Substitutions in a minibinder against an Aquirufa LytR/AlgR response regulator

The starting design was a helical minibinder of 90 residues, modelled with its second and third helices and a loop lying against a patch of strands and loops on the target. That target was a LytR/AlgR family response regulator transcription factor from Aquirufa, possibly just one domain of it. All the structures and outcomes described here were computed, and none was measured in an experiment.

Target sequence: MTVTIRKEQSCTLVIGDQTICIKDILRIEGEGNYSKFHMQDGSKIISCRTLKYFEPYLLERGFIRPSKSAIVNMNAIQAIDFNIHKSIRLVNQHQVTISRRQIKPLKDLFKAAAQQS

Starting binder sequence: SAEAIIRELAREHPELAASFRSLLRNAEKLRRAMRNPVPERELDLDYRNAMILVRAFYKDFAEELGPNSRVARDLRRIRRELKRMYARAR

Helix 3 laid Asn49, Ile52, Leu53, Ala56 and Phe57 across a largely nonpolar surface formed by target Asn33, Tyr34, Ile46 and Cys48. Further along, binder Lys59 and Asp60 made salt bridges to target Glu31 and Lys36, respectively. In the binder's loop, Glu15 shared a backbone hydrogen bond with target Lys44, and Leu16 rested against the same lysine. From helix 2, Ser19 hydrogen-bonded to the backbone of target Ile46, while Arg25 paired with target Asp17. Each substitution was made in the best design so far, called the parent sequence.

1. Changing isoleucine 52 to valine, in helix 3, was predicted to be harmful. The isoleucine had fitted against target Asn33, Tyr34 and Cys48, and with valine the binder could not be placed reliably. Valine keeps the branched shape but has one carbon fewer, so it may have filled the space less well. The starting design remained the parent sequence.

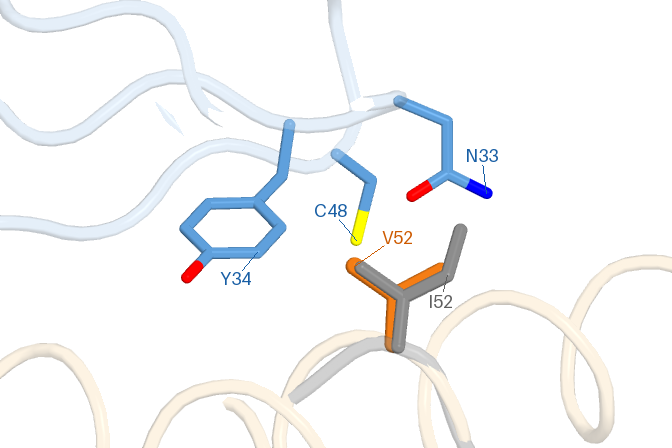
Binder isoleucine 52 (gray) to valine (orange), with target Asn33, Tyr34 and Cys48 in blue. Each close-up shows one of several predicted models, with close polar atoms joined by dashes; some don't hold up in repeat predictions, and the text doesn't count them.

2. Aspartate 60 to tyrosine, further along helix 3, was predicted to be damaging and was dropped. The aspartate had formed a salt bridge with target Lys36, which a bulky, neutral ring cannot reproduce. Losing that charge was a plausible cause, although the complex was too uncertain to show where the tyrosine went.

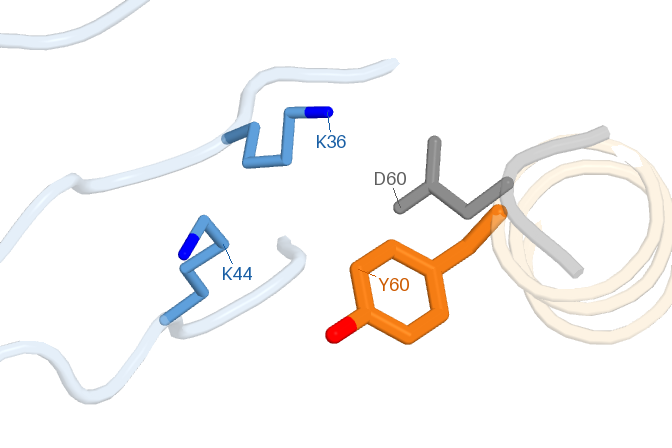
Binder aspartate 60 to tyrosine, shown with target Lys36 and Lys44.

3. In helix 2, alanine 18 to serine was predicted to be helpful. The alanine had only grazed target Asp17 and Gln18, whereas the serine made a hydrogen bond to that glutamine. A hydroxyl probably suited this polar part of the site because it supplied a bonding partner with little added bulk. Ser18 was carried forward in the parent sequence.

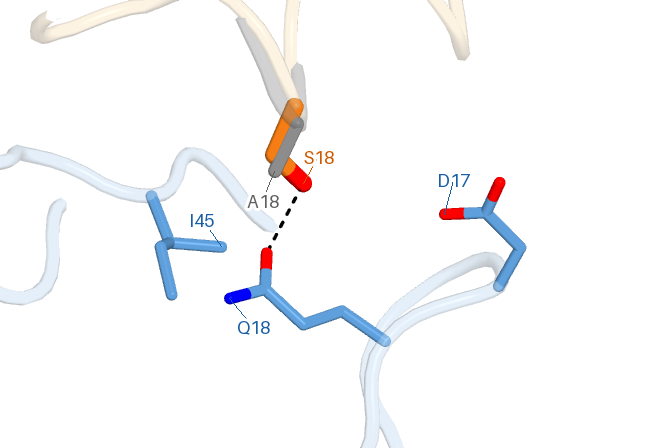
Binder alanine 18 to serine, with target Asp17, Gln18 and Ile45.

4. The prediction for leucine 53 to isoleucine, in helix 3, was harmful, so leucine stayed. It had lain against target Ile46 and Cys48, while the isoleucine only brushed Ile46. Binder Glu15 gained a contact with target Ser43, but binder Ser19 stopped packing against target Ile46. Moving the branch closer to the backbone apparently spoiled the fit, even with size and hydrophobicity preserved.

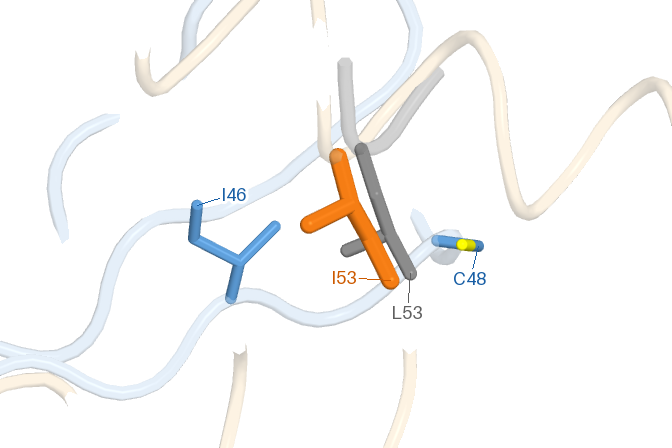
Binder leucine 53 to isoleucine, beside target Ile46 and Cys48.

5. Leucine 16 to tyrosine, in the binder's loop, was predicted to be advantageous. The tyrosine kept the leucine's contact with target Lys44 and also reached target Ile46. An aromatic ring offers a broad face to the aliphatic part of a lysine, and it may have covered this strand more fully. Tyr16 joined Ser18 in the parent sequence.

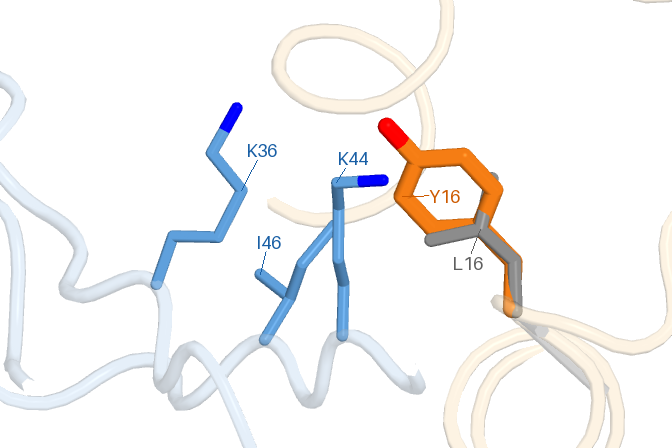
Binder leucine 16 to tyrosine, with target Lys36, Lys44 and Ile46.

6. Changing aspartate 60 to glutamate was predicted to be harmful and was not kept. The salt bridge to target Lys36 survived, now with added packing, and binder Ser18 settled against target Gln18. However, binder Ser19 lost its packing against target Ile46. The longer side chain may have nudged the binder out of position, though these mixed changes did not clearly explain the result.

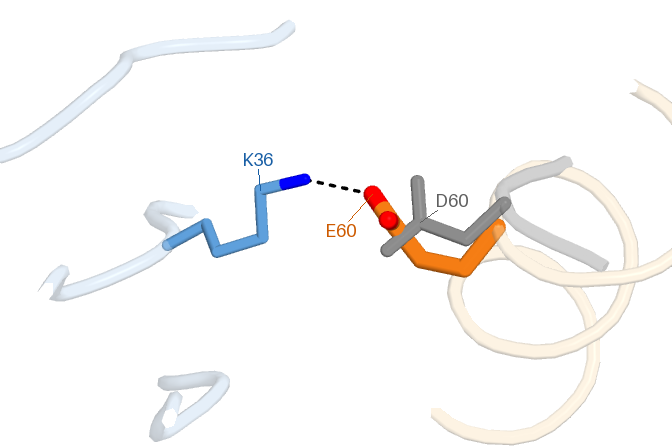
Binder aspartate 60 to glutamate, next to target Lys36.

7. Isoleucine 52 to valine, now in a parent sequence carrying Tyr16 and Ser18, was predicted to be damaging. This time the contacts could be read: valine still met target Tyr34 and Cys48 but no longer reached target Asn33. That supported the idea that isoleucine's extra carbon helped it span these loop residues, and isoleucine was retained.

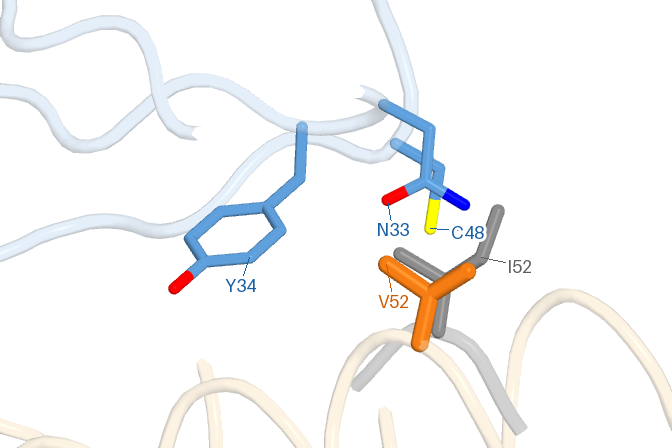
Binder isoleucine 52 to valine, among target Asn33, Tyr34 and Cys48.

8. Alanine 56 to proline, within helix 3, was predicted to be severely damaging. The alanine had sat against target Tyr34 and Ile46, and no dependable binding arrangement emerged with proline. Since proline lacks the amide hydrogen needed for regular helical bonding, it could have distorted the helix that carried much of the interface. The parent sequence was unchanged.

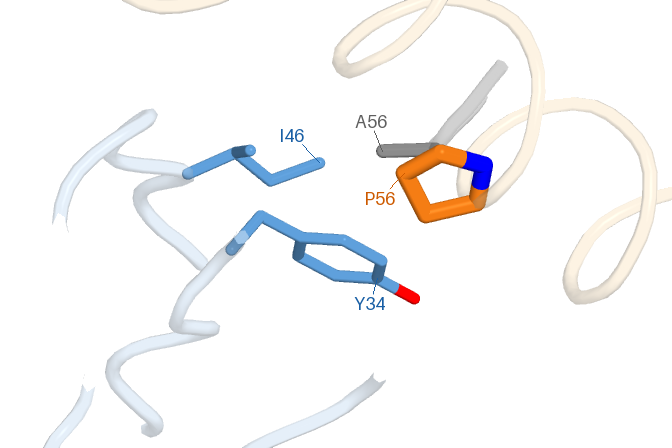
Binder alanine 56 to proline, with target Tyr34 and Ile46.

9. Earlier in helix 3, asparagine 49 to tyrosine was predicted to be very harmful and was discarded. Both side chains touched target Cys48, but with tyrosine, packing was lost between binder Ser19 and target Ile46 and between binder Ile52 and target Asn33. Making room for the ring seemed to have unsettled other parts of the interface.

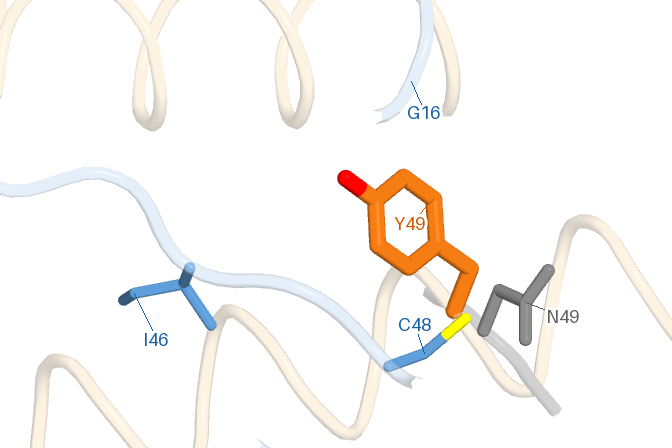
Binder asparagine 49 to tyrosine, shown with target Gly16, Ile46 and Cys48.

10. With Tyr16 now present, leucine 53 to isoleucine was predicted to be strongly damaging. Of the leucine's target partners, the isoleucine kept Cys48 and lost Ile46. In neither background had it engaged both, which suggested that leucine's shape was what let it bridge them. Leucine again stayed in the parent sequence.

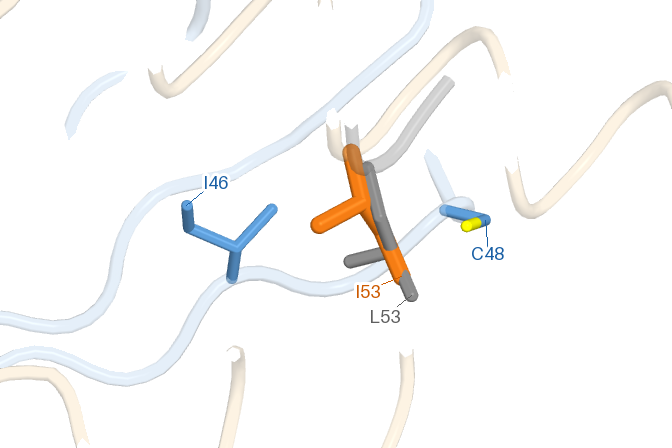
Binder leucine 53 to isoleucine, with target Ile46 and Cys48.

11. Alanine 56 to leucine came out as highly harmful in the prediction and was rejected. The binder no longer had a well-defined position on the target. Leucine is hydrophobic and sits comfortably in helices, so the likeliest difficulty was its bulk, in a spot where a methyl group had already reached target Tyr34 and Ile46.

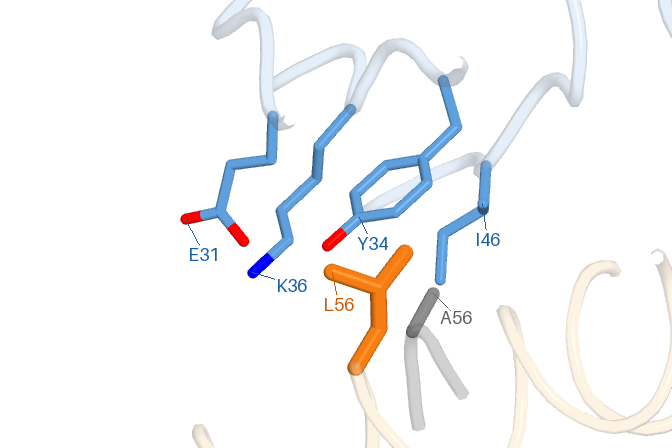
Binder alanine 56 to leucine, among target Glu31, Tyr34, Lys36 and Ile46.

12. Arginine 25 to glutamate, in helix 2, was predicted to be tolerated, leaving the design about level with the parent sequence. The arginine had leaned on target Asp17 and formed a salt bridge with it, while the glutamate made no consistent contact. That pairing apparently contributed little, as often happens with salt bridges open to water. With nothing gained, Arg25 was kept.

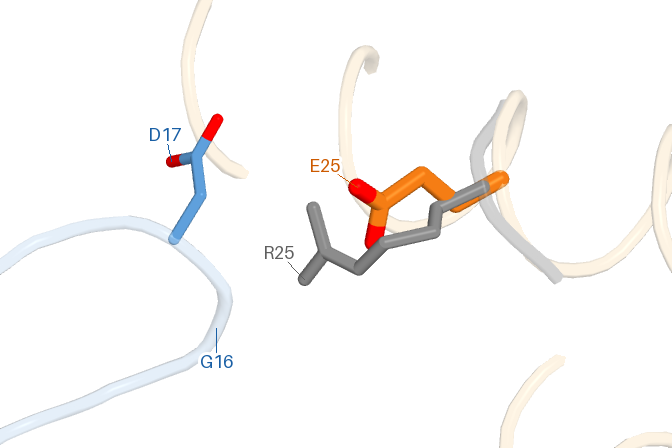
Binder arginine 25 to glutamate, with target Gly16 and Asp17.

13. Changing phenylalanine 57 to tyrosine, in helix 3, was predicted to be very damaging and was not adopted. The phenylalanine had rested on target Ile46, and the tyrosine design gave no trustworthy model of the complex. The added hydroxyl may have lacked either room or a hydrogen-bonding partner beside that nonpolar side chain.

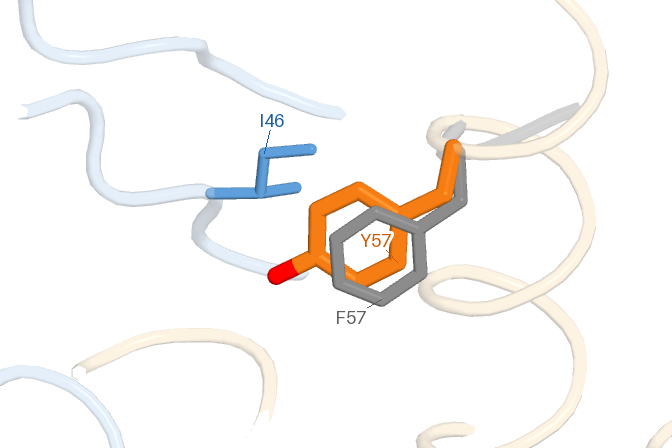
Binder phenylalanine 57 to tyrosine, beside target Ile46.

14. Back in the loop, tyrosine 16 to glutamine was predicted to be harmful. Where the ring had lain against target Lys44 and Ile46, glutamine made only glancing contact with each. A flexible, polar side chain presumably offered this strand too little nonpolar surface, and the parent sequence kept Tyr16.

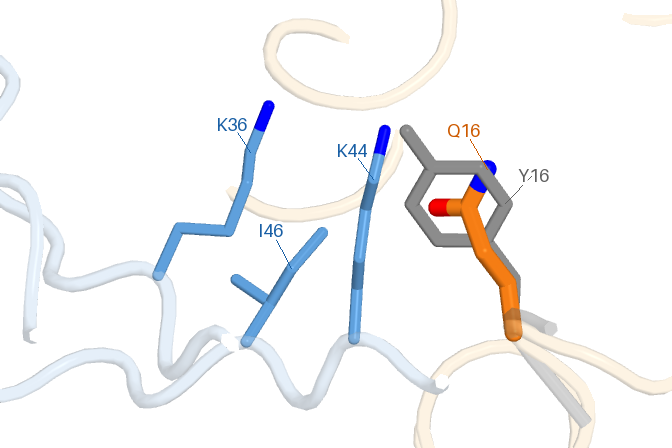
Binder tyrosine 16 to glutamine, with target Lys36, Lys44 and Ile46.

15. Serine 19 to phenylalanine, in helix 2, was predicted to be severely harmful and was set aside. The serine had both nestled against target Ile46 and hydrogen-bonded to its backbone; with phenylalanine, the binder's placement became uncertain. The substitution removed a hydroxyl and put a large ring where the chains approached closely, and either could have been responsible.

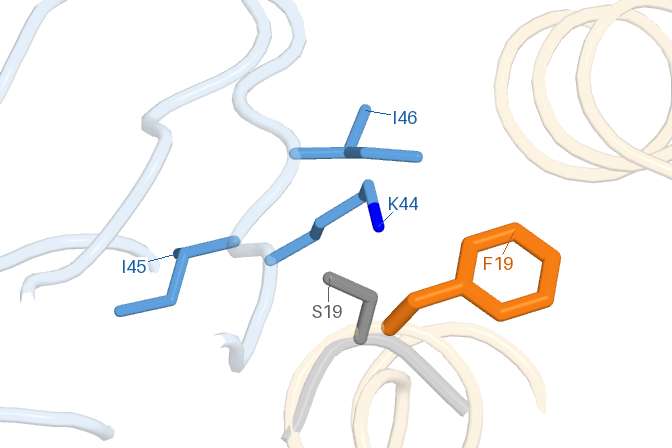
Binder serine 19 to phenylalanine, alongside target Lys44, Ile45 and Ile46.

16. Phenylalanine 57 to leucine was predicted to be helpful, and Leu57 entered the parent sequence with Tyr16 and Ser18. Leucine preserved the contact with target Ile46, while binder Tyr16 ceased to pack against that residue, so the contacts alone did not explain the gain. Taken with the tyrosine result at position 57, it suggested that a smaller, wholly nonpolar side chain fitted more easily here.

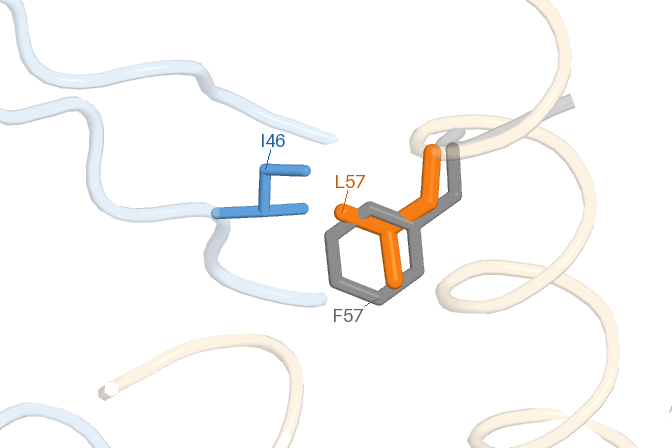
Binder phenylalanine 57 to leucine, next to target Ile46.

17. For lysine 59 to tyrosine, in helix 3, the predicted effect was damaging, and lysine stayed. Its salt bridge to target Glu31 disappeared, and the tyrosine found no lasting contact in exchange. This charge pair seemed to matter more than the one made by binder Arg25, although the ring could have carried a cost of its own.

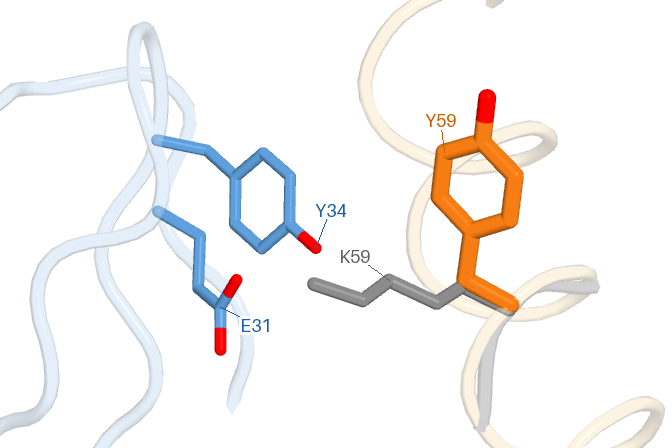
Binder lysine 59 to tyrosine, with target Glu31 and Tyr34.

18. Alanine 56 to lysine was predicted to be highly damaging and was not carried forward. The alanine's close fit against target Tyr34 and Ile46 gave way to a complex that could not be modelled with confidence. A long, charged side chain probably had no room on this nonpolar surface, even with target Glu31 in the neighbourhood.

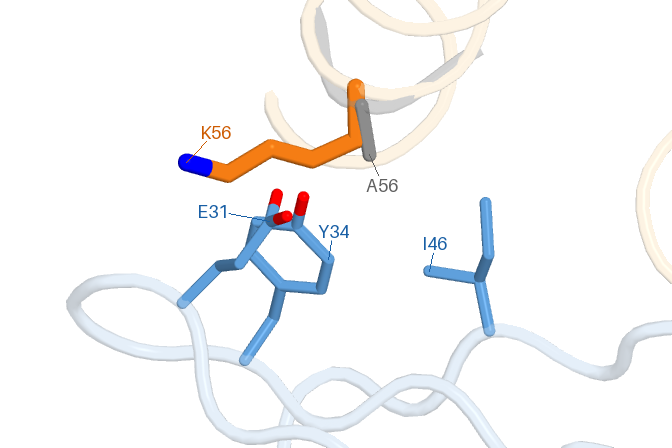
Binder alanine 56 to lysine, shown with target Glu31, Tyr34 and Ile46.

19. Changing alanine 56 to asparagine was predicted to be very harmful, leaving the parent sequence as it was. Asparagine touched target Tyr34 and Ile46 just as alanine had, so no lost contact accounted for the result. Crowding would be consistent with the leucine and lysine designs, perhaps compounded here by the cost of burying a polar amide.

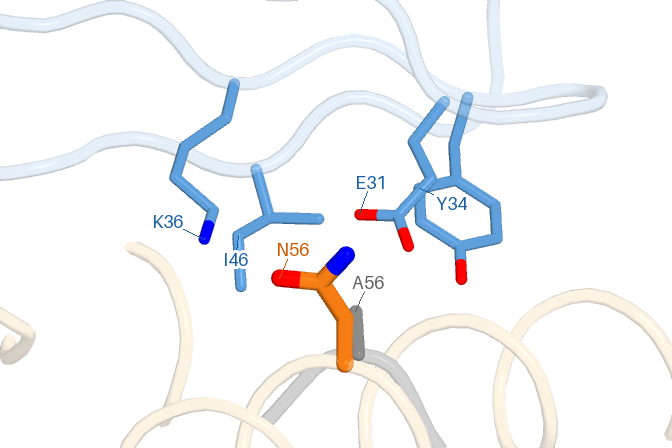
Binder alanine 56 to asparagine, among target Glu31, Tyr34, Lys36 and Ile46.

The best design overall had this sequence: SAEAIIRELAREHPEYASSFRSLLRNAEKLRRAMRNPVPERELDLDYRNAMILVRALYKDFAEELGPNSRVARDLRRIRRELKRMYARAR

It combined leucine 16 to tyrosine, alanine 18 to serine and phenylalanine 57 to leucine. It was predicted to be far better than the starting design, and its interface was modelled with confidence. The original hydrogen bonds and salt bridges remained, joined by the bond from binder Ser18 to target Gln18 and a salt bridge from binder Arg21 to target Asp17.

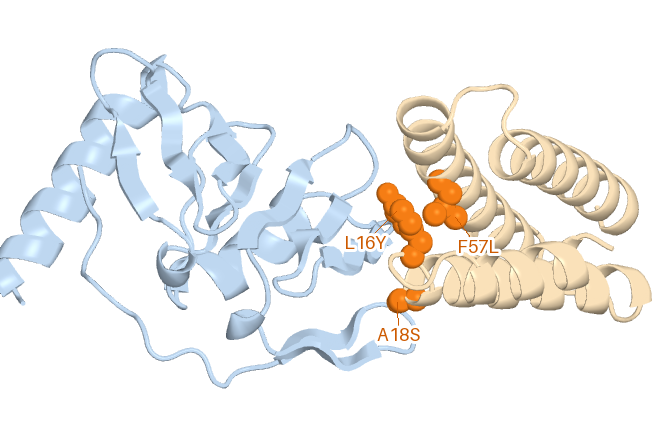
The whole final complex, with the target in pale blue, the binder in pale orange and its substituted Tyr16, Ser18 and Leu57 side chains as orange spheres.

Against this target, the predictions favored a closely fitted nonpolar face on helix 3, covering target Tyr34, Ile46 and Cys48. On the binder, that meant isoleucine at 52, leucine at 53 and 57, and the small alanine at 56, with asparagine preferred to tyrosine at 49. Shape appeared to count as well as hydrophobicity, since even conservative substitutions at 52 and 53 were predicted to be harmful.

Around that face, the predictions favored small hydrogen-bonding serines at binder positions 18 and 19, and an aromatic ring at 16 against target Lys44, beside the backbone bond from binder Glu15. They also favored complementary charges, with binder Lys59 facing target Glu31 and the short binder Asp60 facing target Lys36, while the charge at binder position 25 mattered little. The binder changes they argued against were proline or larger side chains at 56, large rings at 19 and 49, glutamine at 16, tyrosine at 57, a longer acid at 60, and tyrosine in place of either charge at 59 or 60.